# Editing an antibody Fv against a bacterial mRNA interferase

A loop arginine, with its long arm and flat, positively charged tip, was the landmark of this site on a bacterial mRNA interferase. The binder was an antibody Fv.

Target sequence: MTNPFKLGEIYLVRFDPSVGKEYKKIRPGLIVQNENITSNYITVVPISSKIEHCKMPDILIERNGKNRLEFDSRIIVQQISSFDHSRFIKKIGAVSSPVLRQVRGYLRRHFLL

Starting Fv: VH: DVQLQESGPGLVKPSQSLSLTCSVTGYSITDVVNWNWIRQFPGNKLEWMGYINDNGITYYNPSLKNRVSITRDTSKNQFFLKLNSVTAEDTARYYCTREEKDFQYWGQGTLVTVSA VL: DIVMTQSQKFMSTSVGDRVSITCKASQNVLRFLAWYQQKPGQSPKLLIYSATKRHTGVPDRFTGSGSGTDFTLTINNMKSEDLADYFCQQLLITPYTFGAGTKLELK

All structures here, and every gain, loss or tie in binding, were computed rather than measured. Numbering runs sequentially along each chain and follows no antibody scheme. Each mutant was made from the parent sequence, meaning the best design up to that point.

Mutant 1. With light-chain L92F in place, the Fv was predicted to bind more loosely. The edit put an aromatic ring in place of a CDR-L3 leucine. Neither the starting Fv nor the mutant could be placed reliably on the target, so no contact explained the loss.

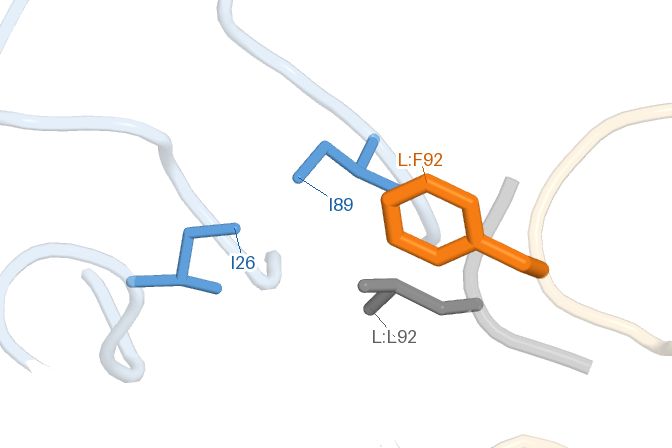
Light-chain L92F near target I26 and I89, with the old side chain gray, the new one orange and target residues blue. These views use one predicted model apiece and draw its polar contacts as dashes; the text follows the consensus of the predictions, so the two can differ.

Mutant 2. Modelling heavy-chain V32L+E100G with light-chain T52I suggested poorer binding. The edits enlarged a CDR-H1 side chain, removed an acid from CDR-H3 and took a hydroxyl from CDR-L2. There was no dependable pose, and their effects could not be separated.

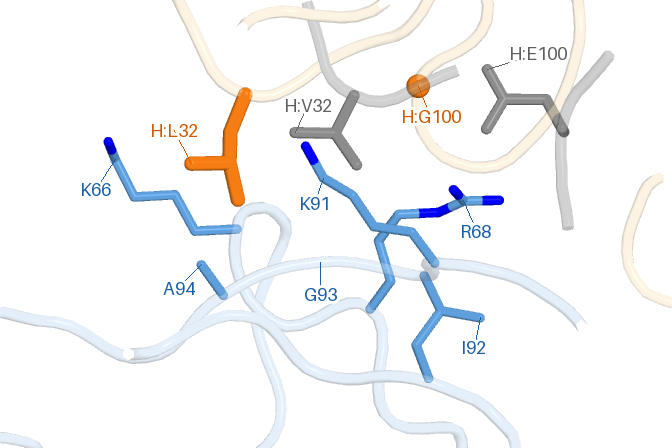
Heavy-chain V32L+E100G with target residues including K66, R68, K91 and I92.

Mutant 3. Heavy-chain N55E was predicted to be detrimental to binding. A neutral CDR-H2 amide became a longer, negatively charged side chain, but the pose remained too uncertain to show why this hurt.

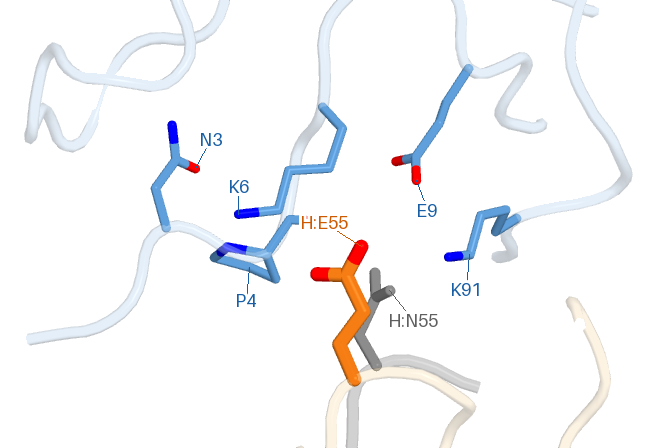
Heavy-chain N55E with target N3, P4, K6, E9 and K91.

Mutant 4. The modelled interaction of the light-chain Y96K mutant lost strength against the parent sequence. A flexible cation replaced a CDR-L3 aromatic ring, and no contacts could be trusted for either residue.

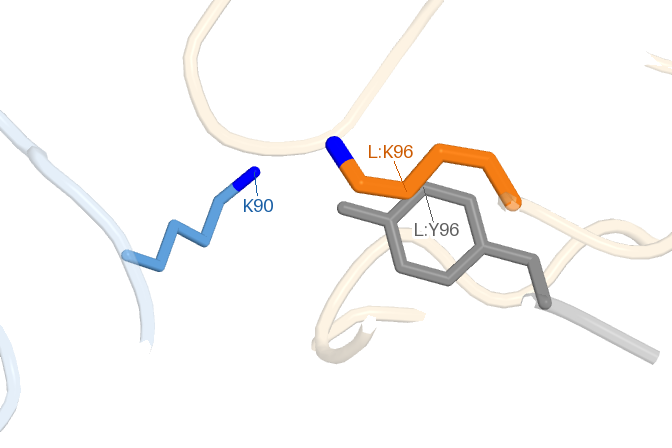
Light-chain Y96K with target K90.

Mutant 5. For light-chain L92K, predicted binding deteriorated. Lysine, like phenylalanine, fared worse than leucine here, again without a reliable pose to explain it. The starting Fv remained the parent sequence.

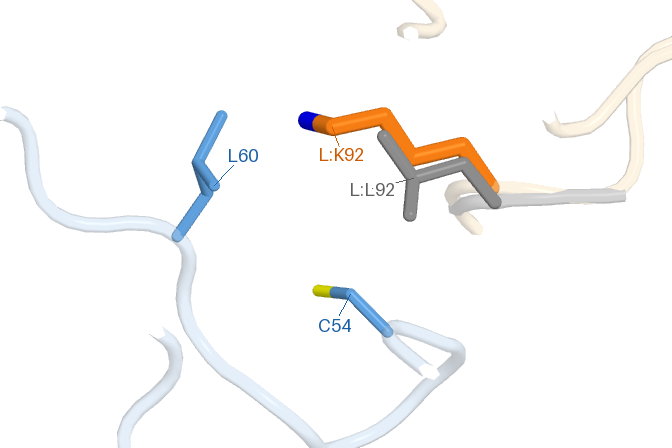
Light-chain L92K with target C54 and L60, the old binder laid onto the new pose.

Mutant 6. Once heavy-chain N53D was made, the Fv was expected to bind more tightly. The previously uncertain complex took on a well-defined pose, in which D53 of CDR-H2 formed a salt bridge with target K91. Aspartate is nearly the same shape as asparagine, so the added charge probably helped anchor the loop. The edit was carried forward.

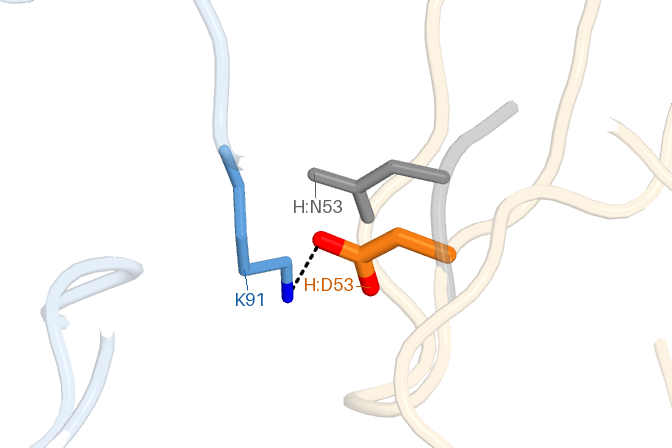
Heavy-chain N53D with target K91.

Mutant 7. The calculation for heavy-chain K101R suggested better binding. The CDR-H3 lysine had hydrogen-bonded to the backbone of target R68, rested against target I92 and made a backbone hydrogen bond to target K90. Arginine preserved all of this and also lay against R68. Its broad guanidinium group may have added contact surface without changing the charge. The edit joined the parent sequence.

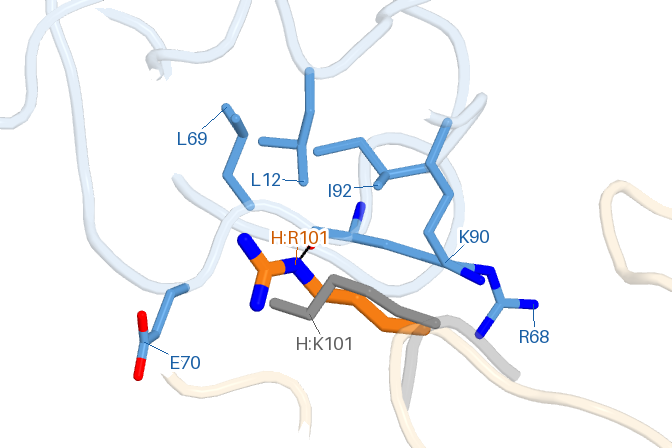
Heavy-chain K101R with target residues including R68, E70, K90 and I92.

Mutant 8. Applied to this parent sequence, heavy-chain V33D was predicted to be about neutral. The CDR-H1 valine had only grazed target R68, whereas aspartate formed a salt bridge with it. Heavy-chain E100 also gained packing against R68, but heavy-chain V32 lost its backbone hydrogen bond to that arginine. The gains and the loss may have cancelled, and the parent sequence was left unchanged.

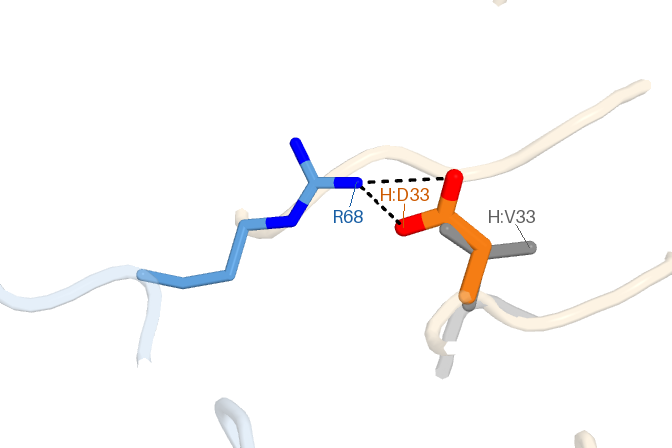
Heavy-chain V33D with target R68.

Mutant 9. The computed interaction of the light-chain Y96G mutant was far weaker than that of the parent sequence. In the now-defined complex, the tyrosine hydrogen-bonded to target K90; with glycine, no reliable pose remained. Glycine removed that bond and probably left a gap or loosened CDR-L3. Together with the earlier lysine result, this argued for tyrosine, which was retained.

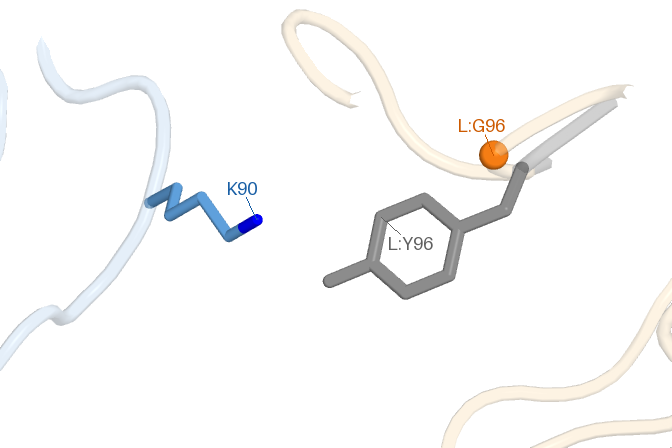
Light-chain Y96G with target K90.

Mutant 10. For heavy-chain D54L+N55F with light-chain L91R, predicted binding deteriorated sharply. In the parent sequence, heavy-chain D54 formed a salt bridge with target K91, although it sat near the like charge of target E9. Heavy-chain N55 leaned on target K6 and hydrogen-bonded to E9, while light-chain L91 made a backbone hydrogen bond to target K90. The mutant had no trustworthy pose and was dropped. Hydrophobic groups facing charged partners, or a new cation near K90, could each have contributed.

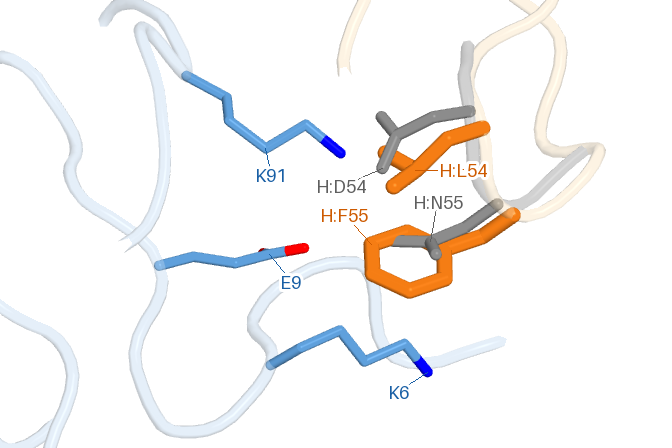
Heavy-chain D54L+N55F with target K6, E9 and K91, the mutant laid onto the earlier design's pose.

Mutant 11. With heavy-chain V33D+Y59K and light-chain I93Y installed, the Fv was predicted to bind more tightly. Heavy-chain D33 again paired with target R68, with the same trade in neighbouring contacts as in mutant 8. Heavy-chain position 59 exchanged a glancing contact with target P4 for one with target I89. Light-chain I93 had only brushed I89, but tyrosine packed against it and hydrogen-bonded to target R14. Since V33D alone had been neutral, the tyrosine was a plausible source of the gain, though this mutant did not isolate it. All three edits were kept.

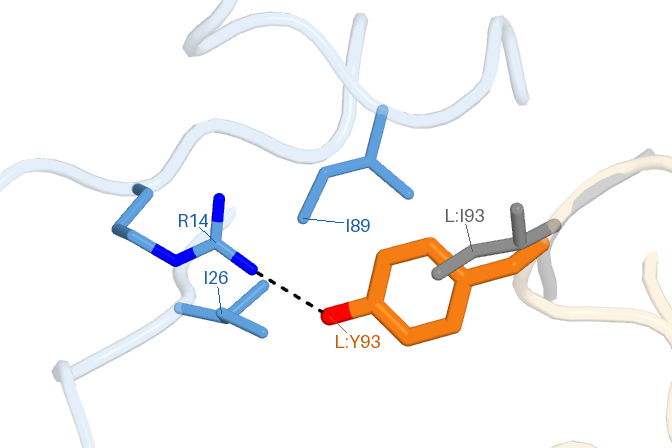
Light-chain I93Y with target R14, I26 and I89.

Mutant 12. Modelling heavy-chain V32L suggested better binding. Valine had skimmed target G65, K66, R68, I92 and G93, while leucine settled against target R68, K91 and G93. Its extra reach apparently turned loose contact into real packing, and the edit was carried forward. The loss in mutant 2, which included V32L, may therefore have reflected the accompanying edits or the earlier background.

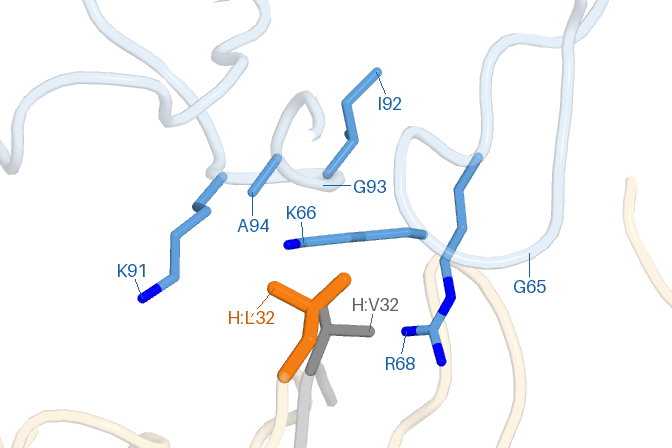
Heavy-chain V32L with target residues including R68, K91, I92 and G93.

Mutant 13. Light-chain Y93Q was predicted to harm binding. Glutamine lost the hydrogen bond to target R14 and kept only marginal contact with target I89. A polar side chain alone seemed insufficient, perhaps because the ring both covered I89 and positioned the hydroxyl. Tyrosine stayed.

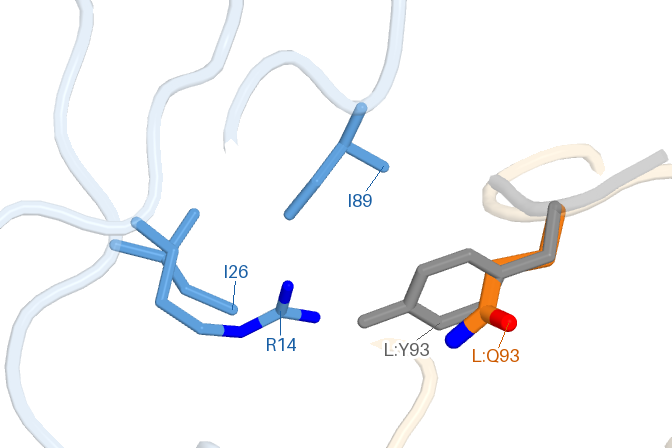
Light-chain Y93Q with target R14, I26 and I89.

Mutant 14. The modelled interaction of the heavy-chain N55H mutant kept roughly the strength of the parent sequence. Like asparagine, histidine lay against target K6 and hydrogen-bonded to target E9. Both can donate a hydrogen bond to an acid, whereas the glutamate of mutant 3 might have been repelled. The parent sequence kept asparagine.

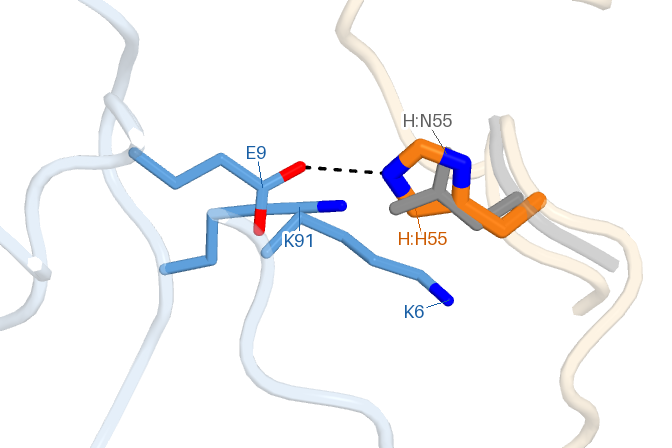
Heavy-chain N55H with target K6, E9 and K91.

Mutant 15. For heavy-chain R101L with light-chain L30I+F32T, computed binding fell steeply. Heavy-chain L101 retained the contacts with target K90 and I92 but let go of target R68. Light-chain I30 packed against target I26 as leucine had. Light-chain F32 had nestled against target L12, K90 and I92, while threonine made no lasting contact. Elsewhere, heavy-chain E100 lost its salt bridge with R68, and heavy-chain L32 traded packing on target K91 for a backbone hydrogen bond to R68. Light-chain K53 gained a salt bridge with target E70, and heavy-chain D54 no longer crowded target E9. The losses around R68 and the missing ring probably outweighed these gains, and the mutant was dropped.

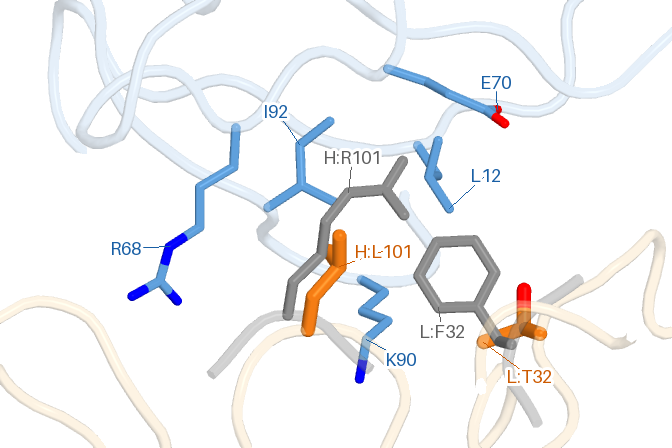
Heavy-chain R101L and light-chain F32T with target L12, R68, E70, K90 and I92.

Mutant 16. Once heavy-chain N55W+I57H+R101E was introduced, the Fv was expected to bind far more loosely. Tryptophan still touched target K6 but lacked the hydrogen bond to target E9. Histidine kept isoleucine's contact with target P4 but not target T2. Glutamate gave up arginine's hydrogen bonds and packing, scarcely reaching target R68 despite its opposite charge, and light-chain F32 came away from target I92. Both steep losses with a retained pose involved replacing R101, which suggested its importance without isolating it. These edits were discarded.

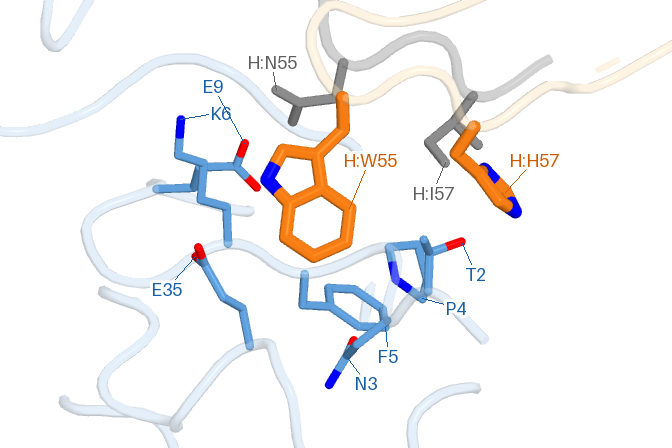
Heavy-chain N55W+I57H with target residues including T2, P4, K6 and E9.

The best design overall was mutant 12, predicted to bind far better than the starting Fv and modelled with a well-defined interface. It carried heavy-chain V32L+V33D+N53D+Y59K+K101R and light-chain I93Y.

Final Fv: VH: DVQLQESGPGLVKPSQSLSLTCSVTGYSITDLDNWNWIRQFPGNKLEWMGYIDDNGITKYNPSLKNRVSITRDTSKNQFFLKLNSVTAEDTARYYCTREERDFQYWGQGTLVTVSA VL: DIVMTQSQKFMSTSVGDRVSITCKASQNVLRFLAWYQQKPGQSPKLLIYSATKRHTGVPDRFTGSGSGTDFTLTINNMKSEDLADYFCQQLLYTPYTFGAGTKLELK

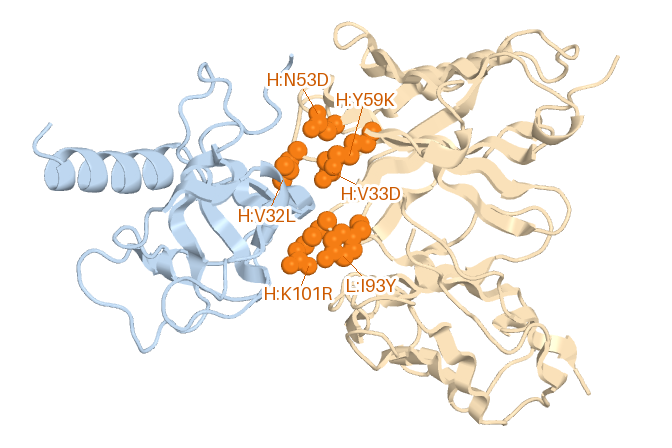
The whole final complex, with the target pale blue, the binder pale orange and side chains that differ from the start as orange spheres.

The predictions favored well-placed acids against the target's basic residues: heavy-chain D53 and D54 at K91, E99 at K90, and D33 and E100 at R68. D53 had the clearest support, while D33 alone brought no gain. Charge matching was not the whole story, since heavy-chain position 101 did best with arginine, which packed against target R68 and bonded to its backbone.

They also favored side chains large enough to reach the target's strands: leucine at heavy-chain 32, phenylalanine at light-chain 32, and hydrogen-bonding tyrosines at light-chain 93 and 96, facing target R14 and K90 respectively. Heavy-chain 55 suited a compact donor to target E9, either asparagine or histidine. The changes to avoid were an acid at that position, phenylalanine or lysine in place of light-chain L92, and loss of either tyrosine. On the less direct evidence of combined edits, the predictions also went against large hydrophobic groups at heavy-chain 54 and 55 and against giving up heavy-chain R101 or light-chain F32.